Fitting an antibody to COP9 signalosome subunit 3

How does a binder recognize a surface where greasy side chains lie among positive charges? This site on COP9 signalosome complex subunit 3 (csn3) from Dictyostelium discoideum mixes lysines with nonpolar helix residues, beside a short loop with exposed backbone. The binder is an antibody Fv. All structures and binding outcomes here are computed predictions, not measurements.

Target: AFKKYKKAIEAFKFVITAPASALSAITVEAYKKYLIVYLIQFGSVQHFPKCTPAVVQRNIKSHCKPYTEFVQSFSNGNINDIMNKASSGAEFFQKDSNWGLVKLSIKSTYRRNIKKLTQTFMTLSINDIAEKVSLPKAKAEQFVLKMIEEGEIFATINQKDGMVTFDECFE

Starting Fv: VH: EVQLVQSGAEVKKPGESLKISCKGSGYSFTDRWLGWVRQMPGKGLDWIGIIYPGDSDTYYSPSFQGQVTMSVDKSITTAYLQWNSLKASDTAMYYCARLDFFDQGYFDYWGQGTLVTVSS VL: DIQMTQSPSSLSASVGDRVTITCRASQGISSYLAWYQQKPEKAPKSLIYAASSLQSGVPSRFSGSGSGTDFTLTISSLQPEDFATYYCQQYQSYPETFGQGTKLEIK

A model of the two together, with the target as the first chain:
Amino acid sequence: AFKKYKKAIEAFKFVITAPASALSAITVEAYKKYLIVYLIQFGSVQHFPKCTPAVVQRNIKSHCKPYTEFVQSFSNGNINDIMNKASSGAEFFQKDSNWGLVKLSIKSTYRRNIKKLTQTFMTLSINDIAEKVSLPKAKAEQFVLKMIEEGEIFATINQKDGMVTFDECFE
Amino acid sequence: EVQLVQSGAEVKKPGESLKISCKGSGYSFTDRWLGWVRQMPGKGLDWIGIIYPGDSDTYYSPSFQGQVTMSVDKSITTAYLQWNSLKASDTAMYYCARLDFFDQGYFDYWGQGTLVTVSS
Amino acid sequence: DIQMTQSPSSLSASVGDRVTITCRASQGISSYLAWYQQKPEKAPKSLIYAASSLQSGVPSRFSGSGSGTDFTLTISSLQPEDFATYYCQQYQSYPETFGQGTKLEIK
């Protein structure tokens, strides 16, 4: 999972860091995708790759404002703020055909938050998980089931009481 | 822009099969859950279930499990609701509706509805 | 299953009136509640999500409140276009469920 987007990130870095005397449309497009995909892959914000030309750094923010505001909303971890920034930028994300990536970045945040719970607690109910990650119970269960199926977490769900027991990772 | 266009009204007899359609346009069809809701004449709204066009994952209300089948053809951005054997009690308006952007579970856009009438 | 009970089932009001419609869940649903408006022969229209958040394009005279089991929809100054049937919906648990509806009629 952690390798899923690394090749894409390196390709975007190549475009962003290429020597330039002026900001190009290709660089703007690469930067928009870089910001979101980096967030998906690592759960954190990297504003500029190492060796980004000065002309790019000075001029690119005005072309990418909805994107930089969206990724910045992840700094405090408030899911409501993240959703608000996604909604306010929706028209721009749709025009750029990046709506799917924005949605994936939000989903990846839920997965990271659920995975953190498996490292802190031995057992939690689905309802407890849902409250802690700010999801409807039905959606929290969907995430947990998918994460177990994909091997992202190791857990057993007791259907009778809705308790999830987090198992040790086997080698 | 965003449109959910449903197939026309149907008049059927008990025991007949039926497949009604809902065509989505103006948004990424495979990236949004789509739901079906029944409204019996003069009554409220009944949640039938939801389907994800991207992988055809489904969740049915227990009241409708085994009674109807939801499906999609993503190549023509169309969802379907299908009965193998209609009953008179299936007479209702059927809506397709798109789930919110964040997949929380409420519907942010509704089709115009398909009236299904089943009488002997 | 979580049952949603609306009250009143119908009411009559005049243009300019303040109207309150309530919705009660049989179990706690946090704030995972939506409100819909349905006019005769039309599809429902989303008004409120997350108990209190206004859908884009919905007039500010509509507001929602509540959490847990008790929820309200308020129309602060009724307009002619607001006469319709209103439904609440919980989306905490499957199957998702709707209230029976509240018909708002002109007096």

Numbering is sequential along each chain. Binder residues are marked heavy or light, and all others belong to the target. Each candidate is made from the current lead, initially the starting Fv, and compared with it.

What does light Q92E do to affinity for the target?

Result: It probably lowers predicted affinity, so the lead stands. In CDR-L3, light Gln92 makes backbone-to-backbone hydrogen bonds with target Lys137 and Ala138, rests against Lys137 and forms a further bond to that residue's backbone. Glutamate keeps all but this further bond, and the pose shifts. A plausible reason is that a carboxylate, unlike an amide, cannot donate a hydrogen bond.

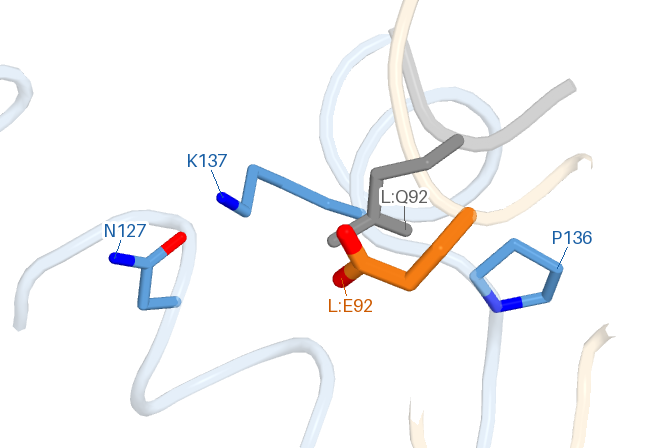
Light Q92E, with the old side chain gray, the new one orange, and target Asn127, Pro136 and Lys137 blue. In every panel, a dashed line is a polar contact in that particular model; the text follows the consensus of the predictions, so the two can differ.

Is heavy D31W + R32Y an upgrade?

Result: No, it is a large predicted downgrade and is dropped. In CDR-H1, heavy Asp31 hydrogen-bonds through its backbone to target Lys103, while heavy Arg32 holds a like charge near that lysine. With both aromatics present, the Fv cannot be placed reliably, so contacts cannot show which mutation is responsible.

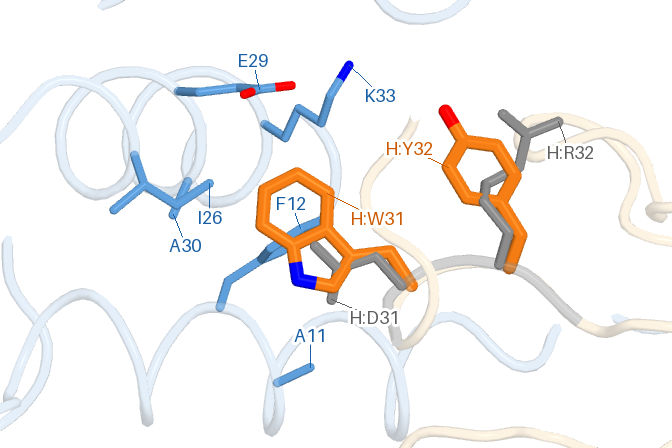
Heavy D31W + R32Y, with the old binder laid onto the new pose near target Phe12, Ile26, Glu29 and Lys33.

Is heavy Q104M + light Q92N a gain-of-affinity pair?

Result: Yes, predicted affinity improves slightly, and this becomes the current lead. In CDR-H3, heavy Gln104 lies against target Pro136, whereas methionine also reaches Met83, Tyr110 and Leu135. Light Asn92 keeps glutamine's hydrogen bonds but gives up its packing against Lys137. A flexible nonpolar chain seems suited to that greasy patch, although neither mutation can be credited alone.

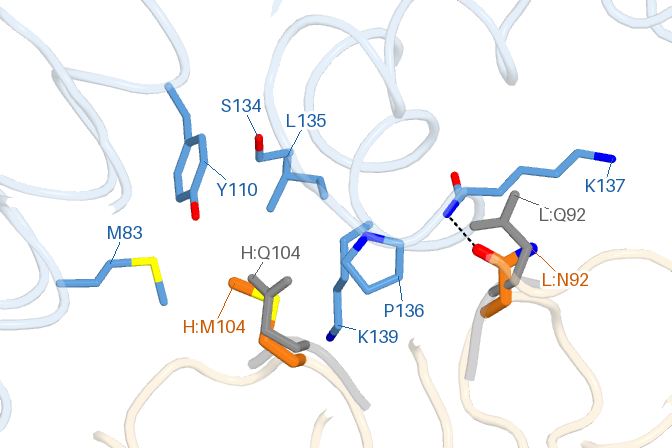
Heavy Q104M + light Q92N, with target Met83, Tyr110, Leu135, Pro136 and Lys137.

Is binding preserved, improved or reduced following heavy I50D?

Result: Predicted binding is slightly reduced, and isoleucine stays. Heavy Ile50 in CDR-H2 only grazes target Lys139, and aspartate forms no lasting contact with the target. It may pay the cost of sheltering a charge from water without earning a salt bridge.

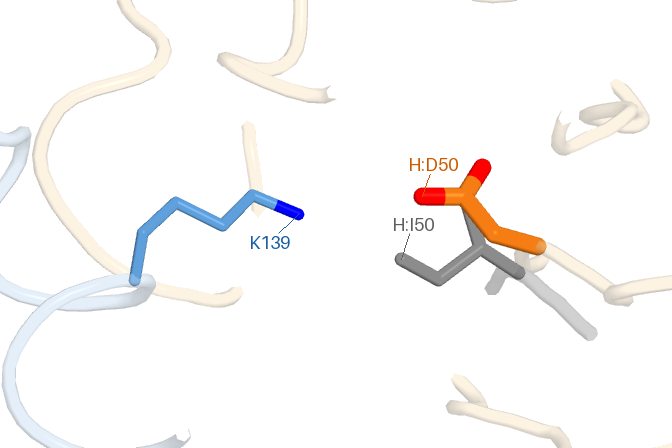
Heavy I50D, with target Lys139.

Does the heavy D31V variant hold on to the target more tightly?

Result: Seemingly not; its modelled grip loosens, and the lead is unchanged. Valine keeps aspartate's backbone bond to target Lys103 and adds packing against Trp99. Other contacts appear elsewhere, while heavy Phe101 leaves Ala90. These changes do not readily explain the loss.

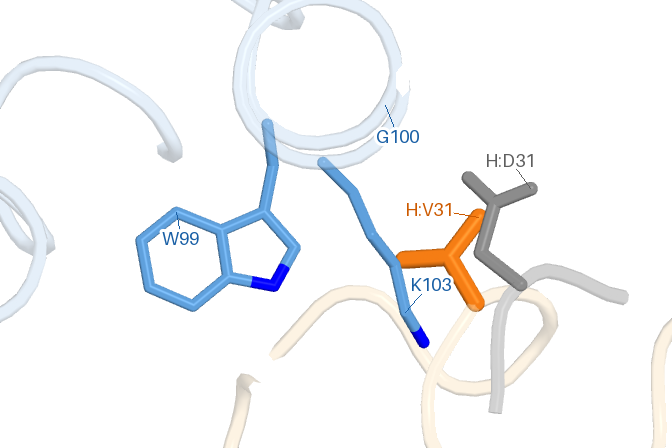
Heavy D31V, with target Trp99, Gly100 and Lys103.

Would heavy M104H + light N92Q bind less well than the current lead?

Result: Yes, far less well by prediction, and the pair is discarded. No dependable pose remains to compare with methionine's nonpolar packing and asparagine's hydrogen bonds. Because light Gln92 is restored, this candidate differs from the starting Fv only by heavy His104. That points to the histidine, whose rigid, polar ring may fit the patch poorly.

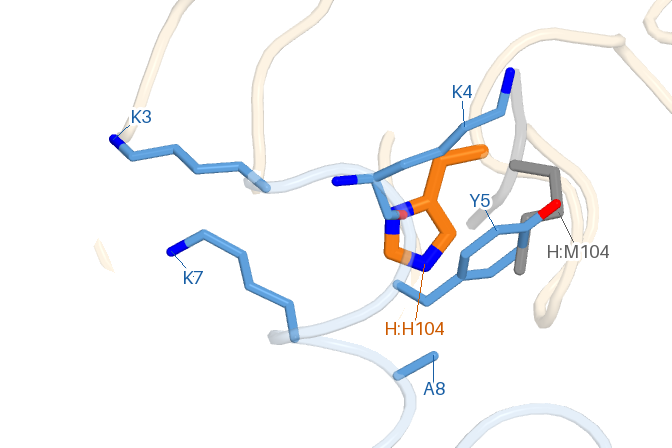
Heavy M104H, with the old binder laid onto the new pose near target Lys3, Lys4, Tyr5 and Lys7.

What does heavy D31I do to affinity for the target?

Result: It raises predicted affinity and joins the lead. Isoleucine retains the backbone bond to target Lys103 and settles against Gly100. Heavy Phe101 leaves Ala90 but gains packing and a backbone hydrogen bond with Lys103. Since valine fares worse than aspartate, greasiness alone is not the explanation; isoleucine's extra reach may seat CDR-H1 and CDR-H3 better on this helix.

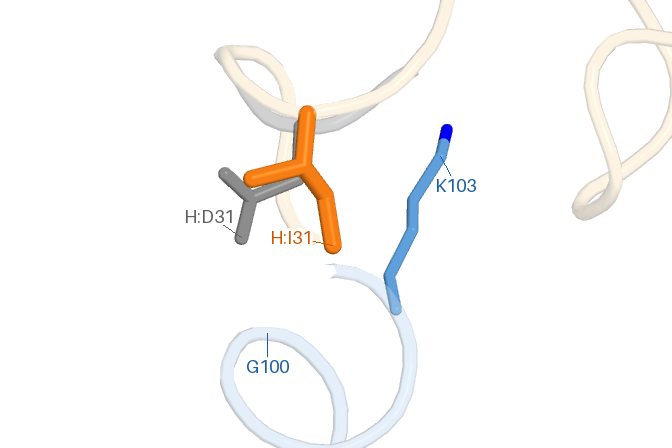
Heavy D31I, with target Gly100 and Lys103.

Is heavy R32Q an upgrade?

Result: No, it is more of a sidegrade in the predictions and is not kept. Glutamine removes the positive charge beside target Lys103 but hardly contacts that residue. Relieving the repulsion apparently achieves little by itself.

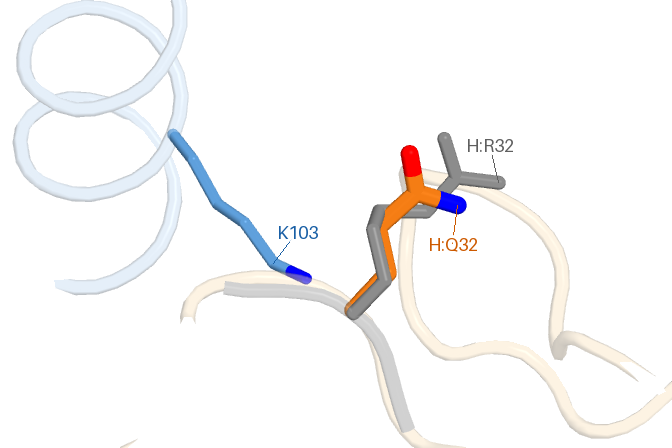
Heavy R32Q, with target Lys103.

Is light N92L a gain-of-affinity mutation?

Result: No, it sharply reduces computed affinity, so asparagine stays. Light Asn92 hydrogen-bonds to the backbone of target Lys137 and Ala138, whereas the leucine variant has no trustworthy placement. Together with the glutamate result, this suggests that the position needs a side chain able to donate a hydrogen bond.

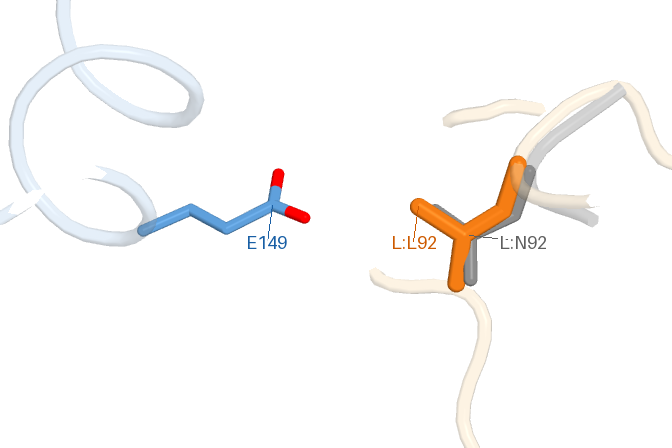
Light N92L, with the old binder laid onto the new pose near target Glu149.

Is binding preserved, improved or reduced following heavy Y59N?

Result: Predicted binding is preserved, and the lead keeps tyrosine. Heavy Tyr59 in CDR-H2 leans on target Gln142, while asparagine hydrogen-bonds to it instead. The salt bridge from heavy Asp57 to Lys146 disappears and heavy Ile31 gains packing against Lys103, so the changes may cancel.

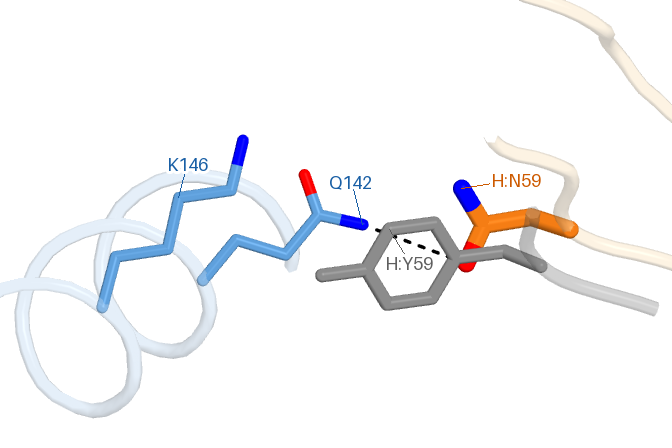
Heavy Y59N, with target Gln142 and Lys146.

Does the heavy R32Y variant hold on to the target more tightly?

Result: Seemingly yes; its modelled grip tightens, and it becomes the current lead. Tyrosine removes the like charge near target Lys103, then both packs against Trp99 and hydrogen-bonds to it, although the heavy Asp57 salt bridge is lost. Glutamine also removes the charge, without benefit, so the Trp99 contacts probably supply the gain. This casts suspicion on tryptophan in heavy D31W + R32Y, though that candidate differs elsewhere too.

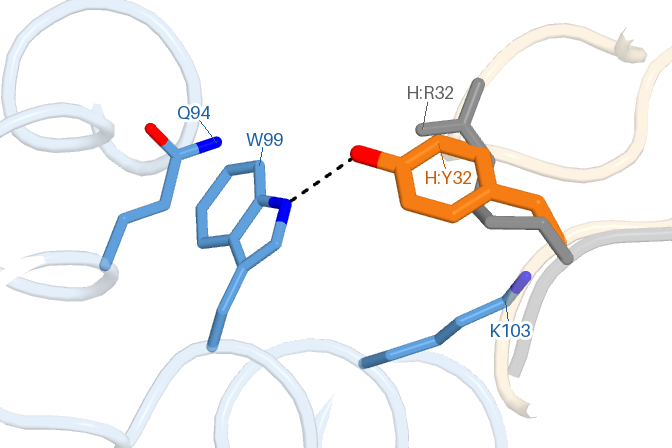
Heavy R32Y, with target Gln94, Trp99 and Lys103.

Would the light Y32W variant bind less well than the current lead?

Result: No, it is expected to bind about as well, and tyrosine stays. In CDR-L1, either ring covers target Leu135 and Pro136 and hydrogen-bonds to the Leu135 backbone. Tryptophan also reaches Ser134, but tyrosine seems already to provide what this loop needs.

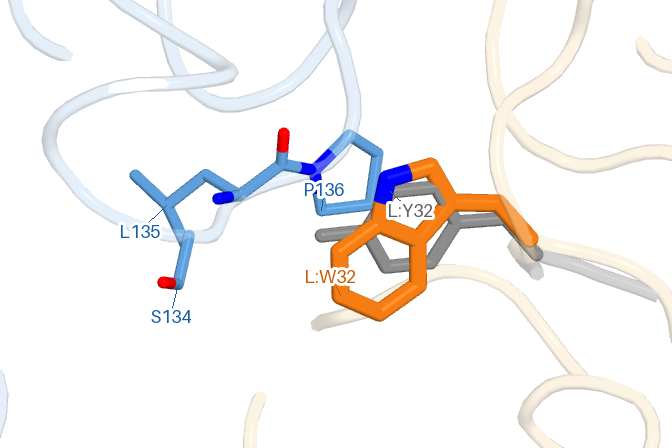
Light Y32W, with target Ser134, Leu135 and Pro136.

What does light Y94W do to affinity for the target?

Result: It lowers predicted affinity and is set aside. Light Tyr94 in CDR-L3 lies against target Ala138 and Gln142 and hydrogen-bonds to Lys139 and Gln142. Tryptophan keeps the packing without those bonds, and heavy Asp103 loses its backbone bond to Lys139. The larger ring may disturb neighbouring CDR-H3.

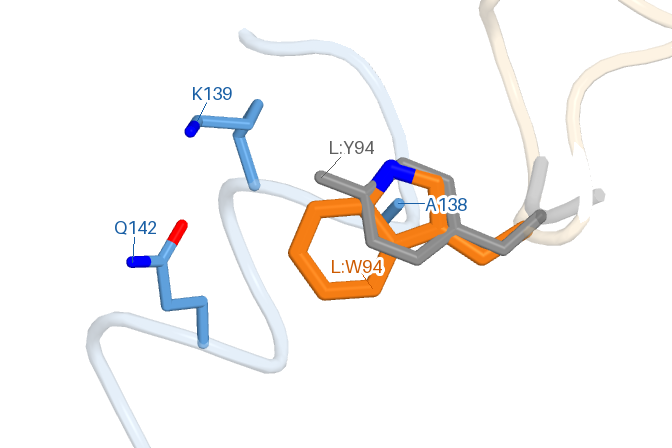
Light Y94W, with target Ala138, Lys139 and Gln142.

Is light Y94L an upgrade?

Result: No, it is a predicted sidegrade, and the lead stands. Leucine touches only target Ala138. Like tryptophan, it gives up tyrosine's hydrogen bonds while the heavy Asp57 salt bridge returns, but it spares the bond from heavy Asp103 to Lys139. Tryptophan's penalty therefore more likely reflects bulk than the missing hydroxyl.

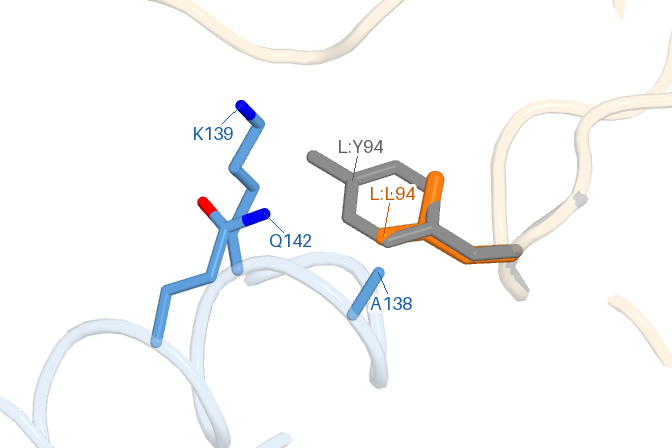
Light Y94L, with target Ala138, Lys139 and Gln142.

The best design overall carries heavy D31I + R32Y + Q104M with light Q92N, and it is predicted to bind far better than the starting Fv.

Final Fv: VH: EVQLVQSGAEVKKPGESLKISCKGSGYSFTIYWLGWVRQMPGKGLDWIGIIYPGDSDTYYSPSFQGQVTMSVDKSITTAYLQWNSLKASDTAMYYCARLDFFDMGYFDYWGQGTLVTVSS VL: DIQMTQSPSSLSASVGDRVTITCRASQGISSYLAWYQQKPEKAPKSLIYAASSLQSGVPSRFSGSGSGTDFTLTISSLQPEDFATYYCQQYNSYPETFGQGTKLEIK

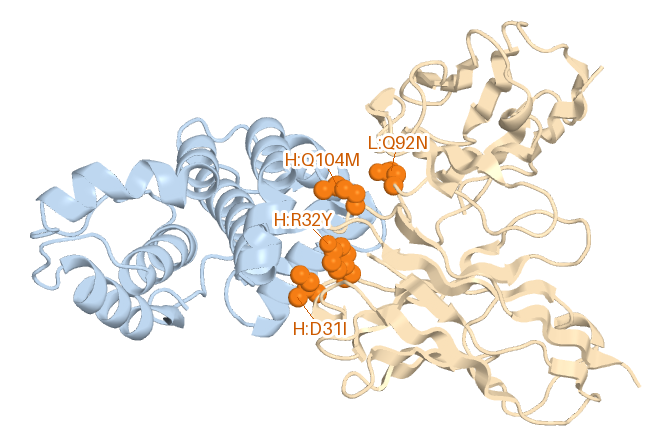
The final complex, with the target pale blue, the binder pale orange and side chains that differ from the start as orange spheres.

So what does this target want? The predictions favor well-fitted nonpolar and aromatic side chains along its helices: heavy Ile31 and heavy Tyr32 against Trp99, heavy Phe101 against Trp99, Val102 and Lys103, and heavy Phe102 against Met83, Ala86 and Ile106. Heavy Asp103 supplies a negative charge for Lys103 and Lys107. Those three CDR-H3 residues are never varied, so their roles rest on modelled contacts alone.

Around the target's loop, the predictions favor flexible heavy Met104 and an aromatic at light 32 over Leu135 and Pro136, with an amide at light 92 for the Lys137 backbone. Heavy 59 accepts tyrosine or asparagine, and light 94 tyrosine or leucine. The choices predicted to be worth avoiding are leucine and probably glutamate at light 92, tryptophan at light 94, histidine at heavy 104, valine and perhaps tryptophan at heavy 31, and, more mildly, aspartate at heavy 50.